Side-chain changes in an antibody designed against an HK97 gp10 family phage protein

The starting design is an antibody Fv set against a largely helical surface of an HK97 gp10 family phage protein from Hymenobacter, possibly just one domain of it. All structures and outcomes here come from a structural model, so they are plausible predictions that no experiment has checked.

Target sequence: MDRLEELSRGFARLHRVLKAQVEETVRENTAFLEDANTEQLSQGKDSAGQDITPEYADLTIALKQVKGQPTDRVTLRDSGDFYTSIVTKLGGNQFELVATDPKAPELLEKYGDEVLGLSEQALDEFRQDYVKDDLRQAARKTLGL

Starting design: VH: QVQLVQSGGGVVQPGRSLKLSCLASGYTFTKYNINWVKQRPGRGLEWIGRIEPRGGVAHYNQDFKDRFTISRDKSKNTLYLQMNSLRPEDTAVYYCARLGAVSSNDWGQGTLVTVSS VL: DIQMTQSPSTLSASVGDRVTITCKASENIDNWLSWYQQKPGKAPKLLIYGADILDTGVPSRFSGSGSGTDFTLTISSLQPDDFATYYCGQYDRYPATFGQGTKVEVK

Predicted starting complex, target first:
């Protein structure tokens, strides 16, 4: 088999291999994805980079002060149950961050769906630090380069 | 080239402890999870657990969580399996492995542990 | 936990035979299934991932098929190097689980 035929067969497989690699990279790194979402929340930001609104009521501020939690931004952290309920749902070569806490529907209605998900900054970090090298390695292996 | 070089096996009495080592090289140590897999003689494969080397977070098969601990030392590029309260049924070959399906499936050579009364 | 059941447990075959090994998952795992080959005294070697994608360097006589719960490994024309034990393994969810193995031996 000459080298052009080998490359042609490699390219024919490449789409499926790269899709499988993205799925694997996501599956192996869900802790990073989930931690990135909770880090955004701890900074009072949603996935669009916007401040989470509405602001806390006075009673909520008082309760947060007793717990030593931030009062100058909305973090959606009470006991930490919402944060620990954030999990990665996989499908095809994409993922979704979802919350399994029973209060999640109420919190999403009040504060918006964008409290779940990654900012472009976090997505870029994931692509650069995890996905880029994995895809390069998978492509090189598949093409014999 | 990726290498997982295992050590620390041997023969031990029931009730004792043993710590297995897995020296990783040829890839960025903190980027890829390492799994431990047990294989009893003439038997299939059992996943023990994995560790995320960046943060040191380990995840376990419930069957092993009580007695086995997975850890790592980033400065030595080494993974560990601490096995406590060993029983005769723990006699097996133990593998450390990257279990990526696409580009990162690599296995150590295996370490034999024999637990005999 | 997802239980993986392989069949048969042992298979006697001659060089040139078509060999088929099946693997059944207790729950839907889509295509998140791998096949491994293991020879005595050696670590398992990945053959197929994603149910039907050959790992680089694996001979084309190996093929995989299936999705959901029913999967098949086929060796189209058995070679002397193929006498080994084969395992399926799922990587859809933790704990990762494996079939009990199928030993392919000389008839």
């Amino acid at each position: 088999m000459d080298r052009l035929e080998e490359l042609s067969r490699g390219f024919a497989r490449l789409h499926r291999v790269l899709k499988a690699q993205v799925e694997e990279t996501v599956r192996e790194n869900t802790a990073f994805l989930e931690d990135a979402n909770t880090e955004q929340l701890s900074q009072g930001k949603d996935s669009a980079g916007q401040d989470i609104t509405p602001e806390y009521a006075d009673l909520t501020i008082a309760l947060k002060q007793v717990k030593g939690q931030p009062t100058d931004r909305v973090t959606l952290r009470d006991s930490g149950d919402f944060y620990t309920s954030i999990v990665t749902k996989l499908g095809g070569n994409q993922f979704e961050l979802v919350a399994t806490d029973p209060k999640a529907p109420e919190l999403l209605e009040k504060y918006g769906d964008e409290v779940l998900g990654l900012s472009e900054q976090a997505l870029d970090e994931f692509r650069q630090d995890y996905v880029k090298d994995d895809l390069r390695q998978a492509a090189r292996k598949t093409l014999g380069l | 080239q990726v290498q997982l070089v295992q050590s620390g096996g041997g023969v031990v009495q029931p009730g004792r402890s043993l710590k297995l080592s897995c020296l990783a090289s040829g890839y960025t140590f903190t980027k890829y999870n390492i799994n431990w897999v047990k294989q009893r003689p003439g038997r299939g494969l059992e996943w023990i657990g994995r560790i995320e080397p960046r943060g040191g977070v380990a995840h376990y098969n419930q069957d092993f969580k009580d007695r086995f601990t997975i850890s790592r030392d980033k400065s030595k590029n080494t993974l560990y399996l601490q096995m406590n309260s060993l029983r005769p049924e723990d006699t097996a070959v133990y593998y450390c492995a990257r279990l990526g399906a696409v580009s990162s499936n690599d296995w150590g050579q295996g370490t034999l542990v024999t637990v005999s009364s | 936990d997802i239980q993986m059941t392989q069949s048969p447990s042992t298979l006697s075959a001659s060089v040139g035979d078509r060999v088929t090994i099946t693997c059944k998952a207790s729950e839907n795992i889509d295509n998140w299934l791998s096949w491994y080959q293991q020879k005595p005294g050696k670590a398992p070697k990945l053959l197929i991932y994603g149910a039907d994608i050959l790992d680089t360097g694996v001979p084309s006589r190996f093929s995989g098929s299936g999705s959901g719960t029913d999967f098949t490994l086929t060796i189209s024309s058995l070679q002397p190097d193929d006498f080994a034990t084969y395992y399926c393994g799922q990587y859809d969810r933790y704990p990762a689980t494996f079939g009990q193995g199928t030993k392919v031996e000389v008839k």

Numbering is sequential along each chain and follows no antibody scheme. The heavy-chain CDR-H3 loop lies against target Ala20, Gln21 and Glu24 and reaches Ala138 and Lys141. CDR-H1 meets target Glu28, Tyr130, Asp134 and Gln137. Light-chain Asp52 and Asp55 form salt bridges with target Arg16 and Lys141, while light-chain Trp32 rests on target Glu23 and Arg27. Each candidate is made from, and compared with, the best design so far, called the working design.

The first candidate is heavy-chain Val102Pro. This CDR-H3 valine packs against target Ala20, Gln21 and Glu24, and its backbone hydrogen-bonds to Glu24 and Lys141. Predicted binding is sharply reduced, and the substitution is dropped. The model cannot place the candidate reliably, so no contacts explain the loss. Proline stiffens a loop and removes a backbone NH, changes whose cost may depend on the surrounding residues.

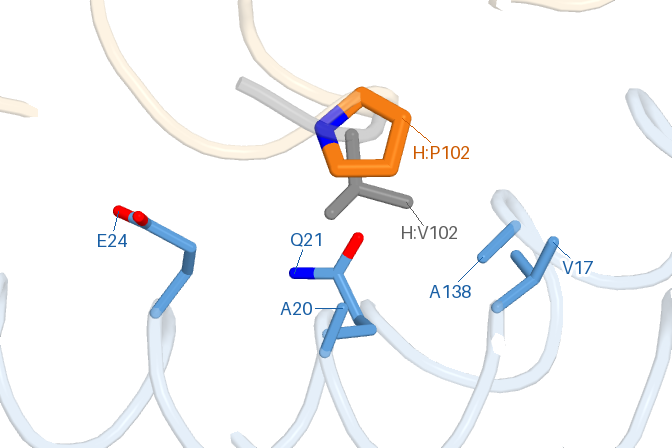
Heavy-chain Val102Pro near target Val17, Ala20, Gln21, Glu24 and Ala138, with the old side chain gray, the new one orange and target residues blue. The close-ups each come from a single predicted structure, whose polar contacts are dashed; a bond that most other predictions lack is treated as absent in the text.

Next, heavy-chain Val102Pro/light-chain Asp92Asn pairs that proline with a change to a CDR-L3 aspartate that only grazes target Arg27. The pair is predicted to be tolerated, without a gain, and is not kept. Pro102 packs on target Val17 and Gln21 and retains the bond to Lys141, while the Asn92 backbone bonds to Arg27. Heavy-chain Ala101 and Ser104 lose their bonds to target Glu24. Asn92 apparently offsets the proline's cost, perhaps by removing negative charge near an acidic helix.

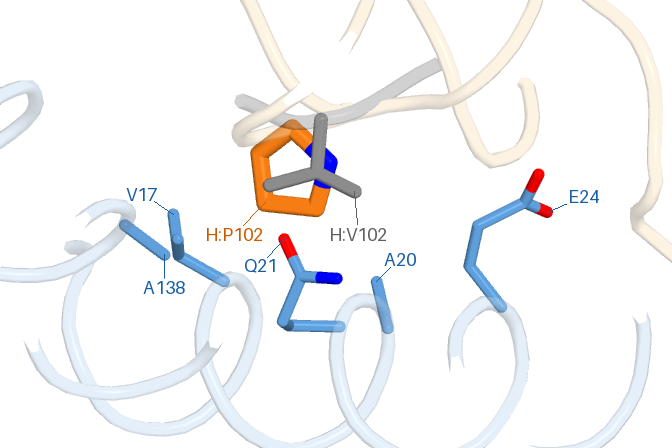
Heavy-chain Val102Pro with target Val17, Ala20, Gln21, Glu24 and Ala138.

Heavy-chain Arg54Thr shortens a CDR-H2 residue that hydrogen-bonds to target Tyr130. Predicted binding is essentially unchanged, and arginine stays. Threonine hardly reaches Tyr130, which suggests that the bond contributes little.

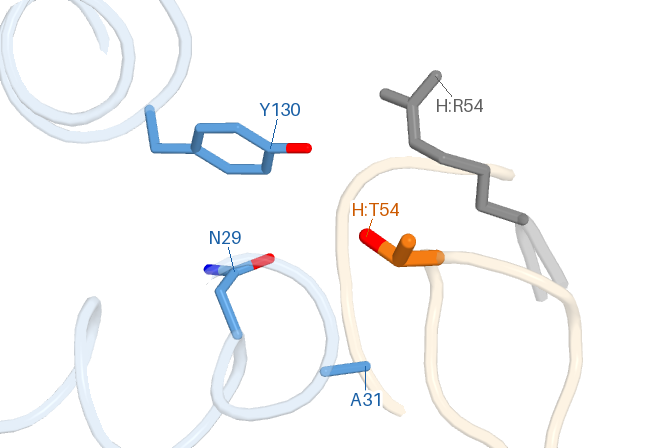
Heavy-chain Arg54Thr near target Asn29, Ala31 and Tyr130, with the old binder laid onto the new pose.

Light-chain Leu54Phe alters a CDR-L2 residue whose backbone bonds to target Arg13. The calculation neither favors nor disfavors it, and it is set aside. Phenylalanine makes the same bond, as expected of a contact that does not use the side chain.

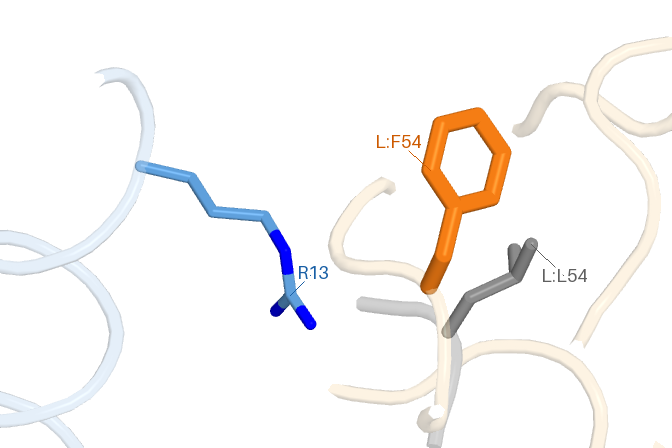
Light-chain Leu54Phe beside target Arg13.

Heavy-chain Gly100Tyr/light-chain Asp52Lys enlarges a CDR-H3 glycine that brushes target Glu24 and reverses the charge paired with target Arg16. The combination is computed to be very unfavorable and is discarded. No dependable pose emerges. Lysine could repel Arg16, or tyrosine could fit poorly against the helix, but the two effects cannot be separated.

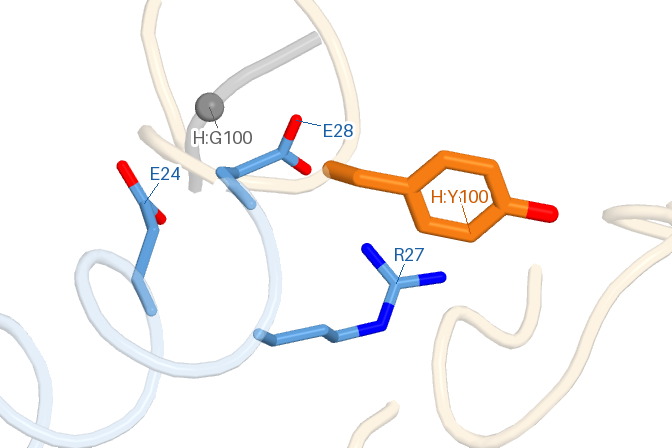
Heavy-chain Gly100Tyr near target Glu24, Arg27 and Glu28, with the candidate laid onto the earlier design's pose.

Heavy-chain Arg98Gly removes a side chain at the base of CDR-H3 that has no lasting contact with the target. It is predicted to be harmless, though no improvement, and is not adopted. Glycine makes no contact either, but other residues adjust. Heavy-chain Arg50 and Glu52 engage target Glu28, Asn29 and Ala31, while heavy-chain Lys31 and Arg54 let go of target Asp134 and Tyr130. These changes may roughly cancel.

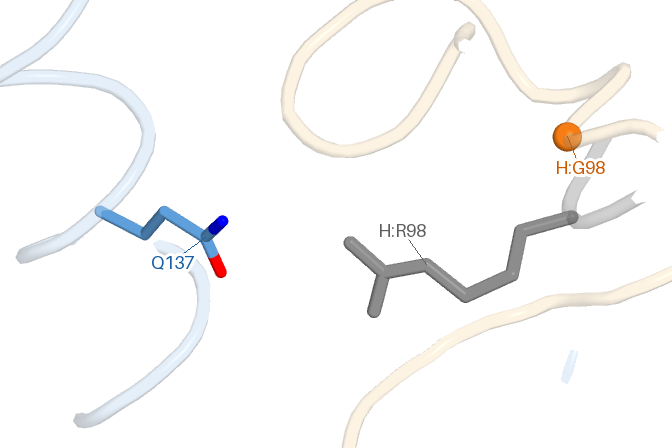
Heavy-chain Arg98Gly with target Gln137.

Heavy-chain Asn33His replaces a CDR-H1 residue that hydrogen-bonds to both the side chain and backbone of target Glu28. Predicted binding stays about level, so asparagine remains. Histidine makes only glancing contact, and heavy-chain Arg54 and Ser104 lose their bonds to the target. Heavy-chain Arg50, however, forms a salt bridge with Glu28, which may compensate.

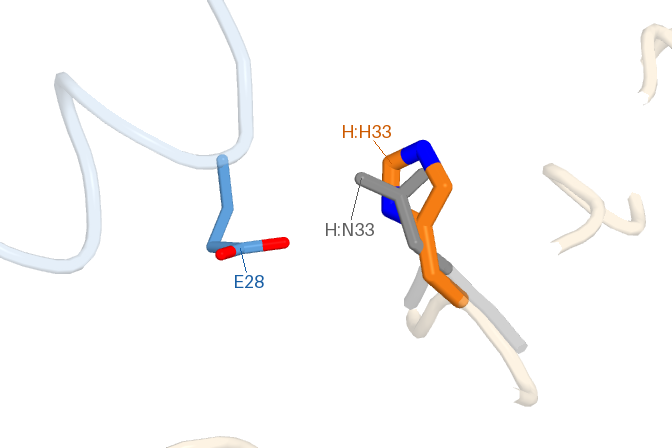
Heavy-chain Asn33His beside target Glu28.

Heavy-chain Glu52Lys/Arg98His changes a CDR-H2 glutamate that skims target Ala31, along with the arginine that sits clear of the target. The pair is predicted to be severely damaging and is left behind. With no trustworthy pose, the cause is unclear. Since glycine is tolerated at position 98, simply losing that arginine is an unlikely explanation, but either new side chain could be responsible.

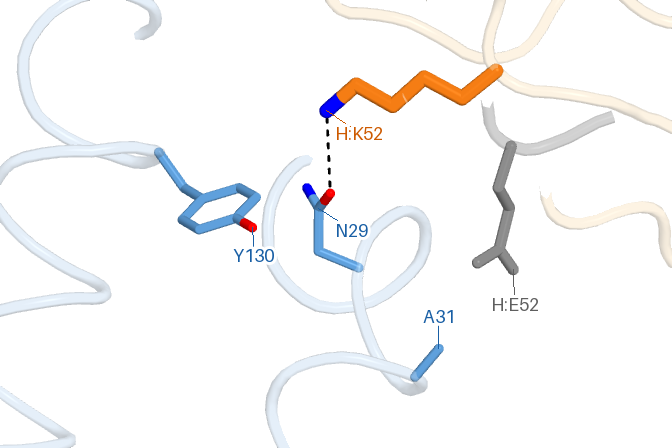
Heavy-chain Glu52Lys near target Asn29, Ala31 and Tyr130.

Heavy-chain Ser103Phe puts an aromatic ring in place of a CDR-H3 serine that bonds to target Gln21 and packs on Ala138. Predicted binding is improved, and this becomes the working design. Phenylalanine packs against target Gln21, Asp134, Gln137, Ala138 and Lys141, and light-chain Tyr94 gains a bond to target Glu28. Backbone bonds from heavy-chain Val102 to target Glu24 and light-chain Leu54 to target Arg13 disappear. The ring probably fills space between the helices that serine leaves open, since even polar residues offer carbon atoms to pack against.

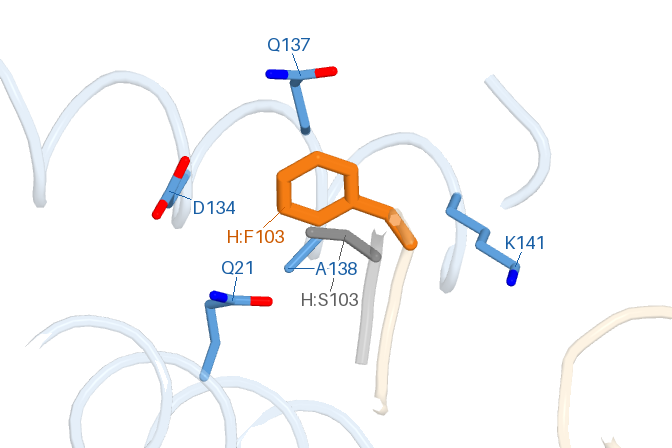
Heavy-chain Ser103Phe among target Gln21, Asp134, Gln137, Ala138 and Lys141.

Heavy-chain Lys31Arg/Phe103Leu exchanges that ring, together with a CDR-H1 lysine that now pairs with target Asp133. The calculation rates the candidate about equal to the working design, and it is not taken up. Arg31 forms a salt bridge with target Asp134. Leu103 keeps the ring's packing except at Lys141, and its backbone bonds to target Glu24. Light-chain Thr56 and Tyr94 lose hydrogen bonds. An aliphatic side chain seems able to fill much the same space.

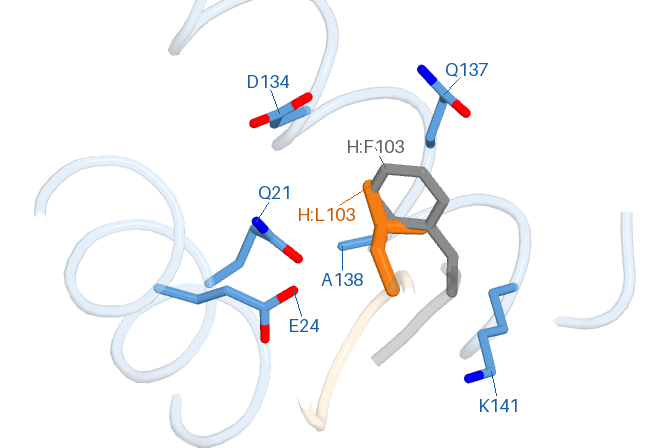
Heavy-chain Phe103Leu with target Gln21, Glu24, Asp134, Gln137, Ala138 and Lys141.

Heavy-chain Gly100His/Val102Pro changes the glycine at the edge of target Glu24 and the valine that now packs on Gln21 and Ala138, with its backbone bonded to Lys141. The pair is favored by the calculation and joins Phe103 in the working design. His100 hydrogen-bonds to target Gln21 and Asp134, linking the helices, and packs on Glu24 and Glu28. Pro102 rests on target Val17, Ala20 and Gln21 and keeps the Lys141 bond. The Phe103 backbone gains a bond to Gln21, while heavy-chain Ala101 loses its bond to Glu24. Proline may suit a loop supported by these larger neighbors, although neither substitution can be credited alone.

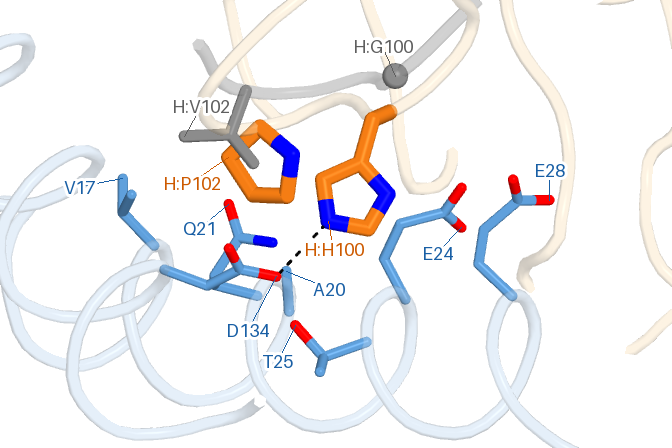
Heavy-chain Gly100His/Val102Pro with target Val17, Ala20, Gln21, Glu24, Thr25, Glu28 and Asp134.

Heavy-chain Lys31Arg/Phe103Leu is now tried in this altered background. Lys31 pairs with target Asp133, and Phe103 packs on target Gln21, Asp134, Gln137 and Ala138. The pair is predicted to be advantageous, and both substitutions are carried forward. Arg31 forms a salt bridge with Asp134, packs on target Tyr130 and bonds to its backbone. Leu103 keeps its hold on Gln21, Asp134 and Gln137, and heavy-chain Tyr32 adds packing on Asp134. Because the same pair made no difference earlier, its value seems to depend on the loop containing His100 and Pro102.

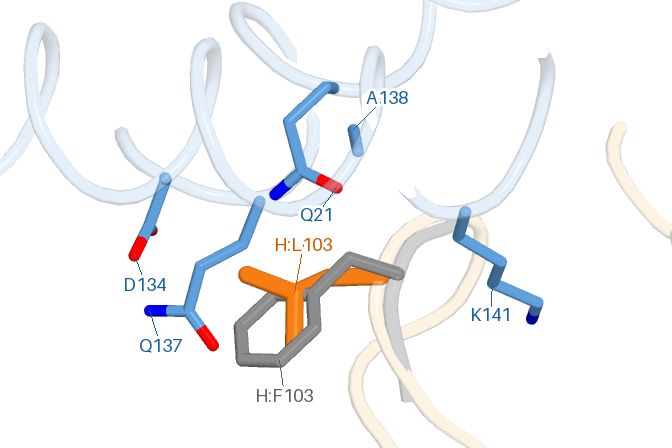
Heavy-chain Phe103Leu among target Gln21, Asp134, Gln137, Ala138 and Lys141.

Heavy-chain Arg54Lys/light-chain Ala96Leu changes the arginine bonded to target Tyr130 and a CDR-L3 alanine with no consistent target contact. Predicted binding hardly moves, and neither is retained. Lysine only brushes Tyr130, and leucine stays away from the target. As with threonine, the bond from position 54 appears dispensable.

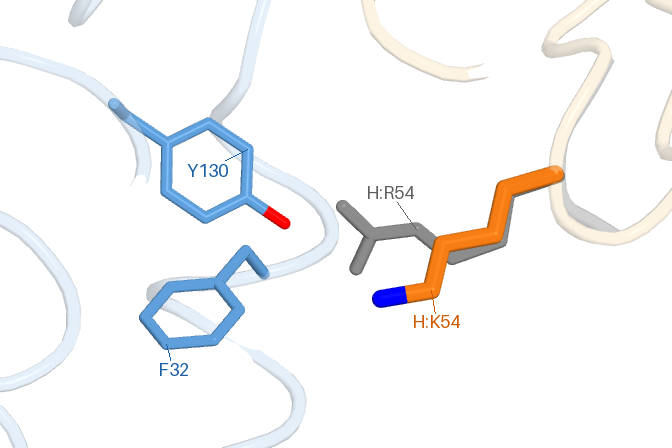
Heavy-chain Arg54Lys near target Phe32 and Tyr130.

Heavy-chain Leu99Phe enlarges a CDR-H3 residue with only marginal contact to target Glu24 and Glu28. It is predicted to be tolerated but no better, so leucine stays. The ring remains just as peripheral, probably too far away to add useful packing. Heavy-chain Tyr32 loses its packing on target Asp134, and heavy-chain Arg54 loses its bond to target Tyr130.

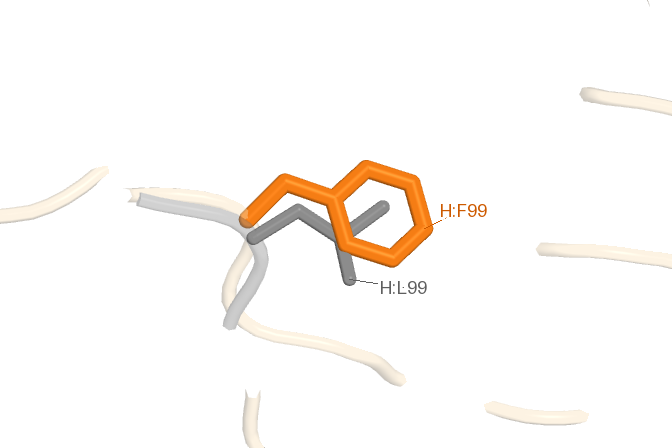
Close-up of heavy-chain Leu99Phe, with no target residue near enough to be drawn.

Light-chain Tyr91Pro replaces a CDR-L3 residue that packs on target Arg27 and bonds to it through the backbone. The change is computed to be neutral and is passed over. Proline loses these contacts, but light-chain Asp92 packs on Arg27 and heavy-chain Arg50 pairs with target Glu28. That may make up the difference, even though Asp92 comes close to the like charge of target Glu24.

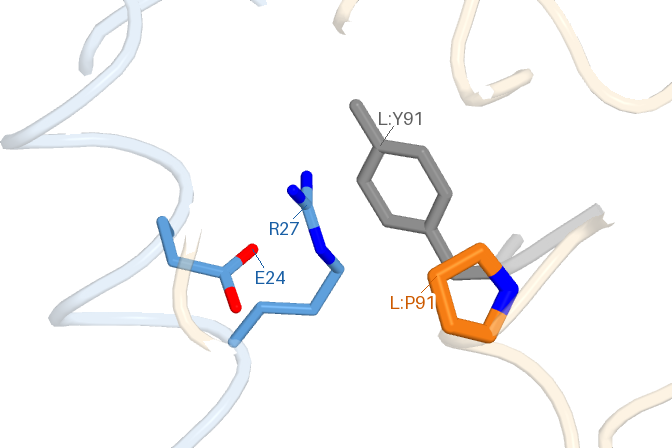
Light-chain Tyr91Pro near target Glu24 and Arg27.

Heavy-chain Leu99Phe/light-chain Tyr91Pro combines those substitutions, at the leucine skirting target Glu24 and Glu28 and the tyrosine holding Arg27. Predicted binding is about unchanged, and the working design stands. Phe99 stays marginal, Pro91 stays out of contact, and Asp92 and Arg50 adjust as before, while light-chain Trp32 loses its packing on target Glu23. The substitutions show no sign of reinforcing each other.

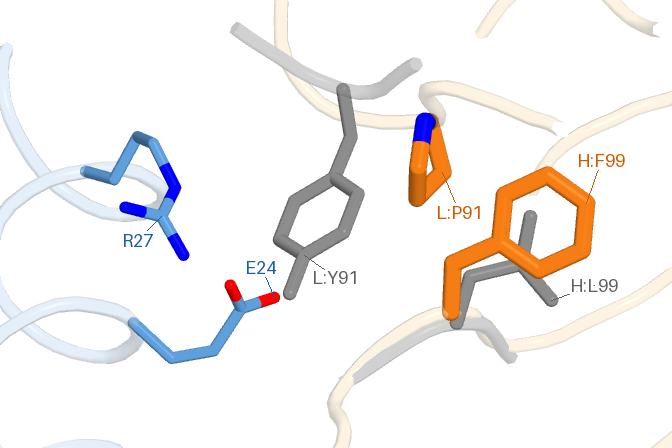
Heavy-chain Leu99Phe/light-chain Tyr91Pro with target Glu24 and Arg27.

Heavy-chain Tyr32Asp replaces a CDR-H1 tyrosine that hydrogen-bonds to target Asp134 and Gln137 and packs on Asp134. It is predicted to be highly harmful and is discarded. Aspartate makes no stable contact, heavy-chain Arg31 loses target Tyr130, and heavy-chain His100 loses its bond to Asp134. New contacts from heavy-chain Asn33 and Glu52 to target Glu28 and Ala31 do not compensate. The short, negative side chain probably both lacks the reach of tyrosine and is repelled by target Asp133 and Asp134.

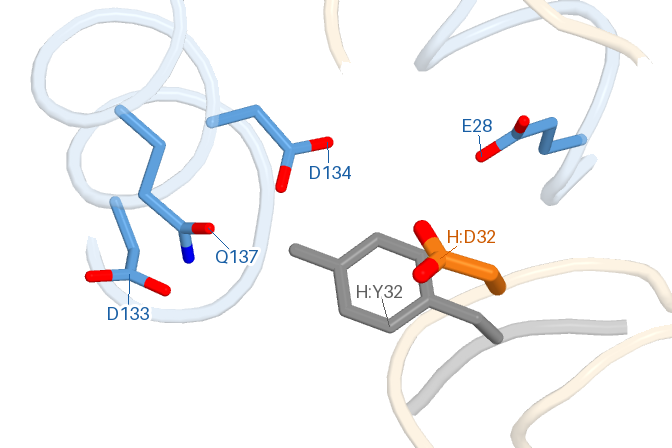
Heavy-chain Tyr32Asp near target Glu28, Asp133, Asp134 and Gln137.

The best design overall carries heavy-chain Lys31Arg/Gly100His/Val102Pro/Ser103Leu, with the light chain unaltered. Its predicted binding is greatly improved over the start, although the modelled interface is only moderately confident.

Final design: VH: QVQLVQSGGGVVQPGRSLKLSCLASGYTFTRYNINWVKQRPGRGLEWIGRIEPRGGVAHYNQDFKDRFTISRDKSKNTLYLQMNSLRPEDTAVYYCARLHAPLSNDWGQGTLVTVSS VL: DIQMTQSPSTLSASVGDRVTITCKASENIDNWLSWYQQKPGKAPKLLIYGADILDTGVPSRFSGSGSGTDFTLTISSLQPDDFATYYCGQYDRYPATFGQGTKVEVK

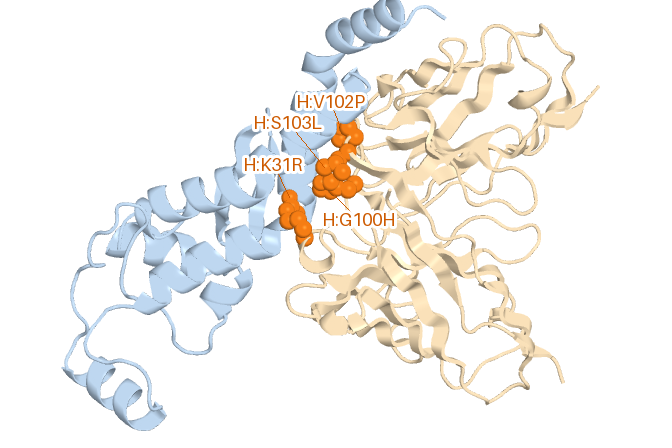
The whole final complex, with the target pale blue, the binder pale orange and side chains that differ from the start shown as orange spheres.

The predictions favor a binder that fills the space between target Gln21 and the helix bearing Asp134 and Gln137. That calls for a sizeable hydrophobic side chain, leucine or phenylalanine, at heavy-chain 103. It works well alongside histidine at heavy-chain 100, bonding to both helices, and proline at 102, packing on target Val17, Ala20 and Gln21. Around target Tyr130 and Asp134, the model favors tyrosine at heavy-chain 32 and, with that loop in place, arginine at 31. Light-chain Asp52 and Asp55 supply matching charges for target Arg16 and Lys141, though neither is tested alone. Heavy-chain 33, 54 and 99 and light-chain 54 and 91 accept the replacements tried without benefit.

The predictions argue against aspartate at heavy-chain 32, proline at heavy-chain 102 as a lone change to the starting design, and the pairs heavy-chain Gly100Tyr/light-chain Asp52Lys and heavy-chain Glu52Lys/Arg98His. Above all, they favor choosing the CDR-H1 and CDR-H3 side chains together, because the same substitutions fare differently as their neighbors change.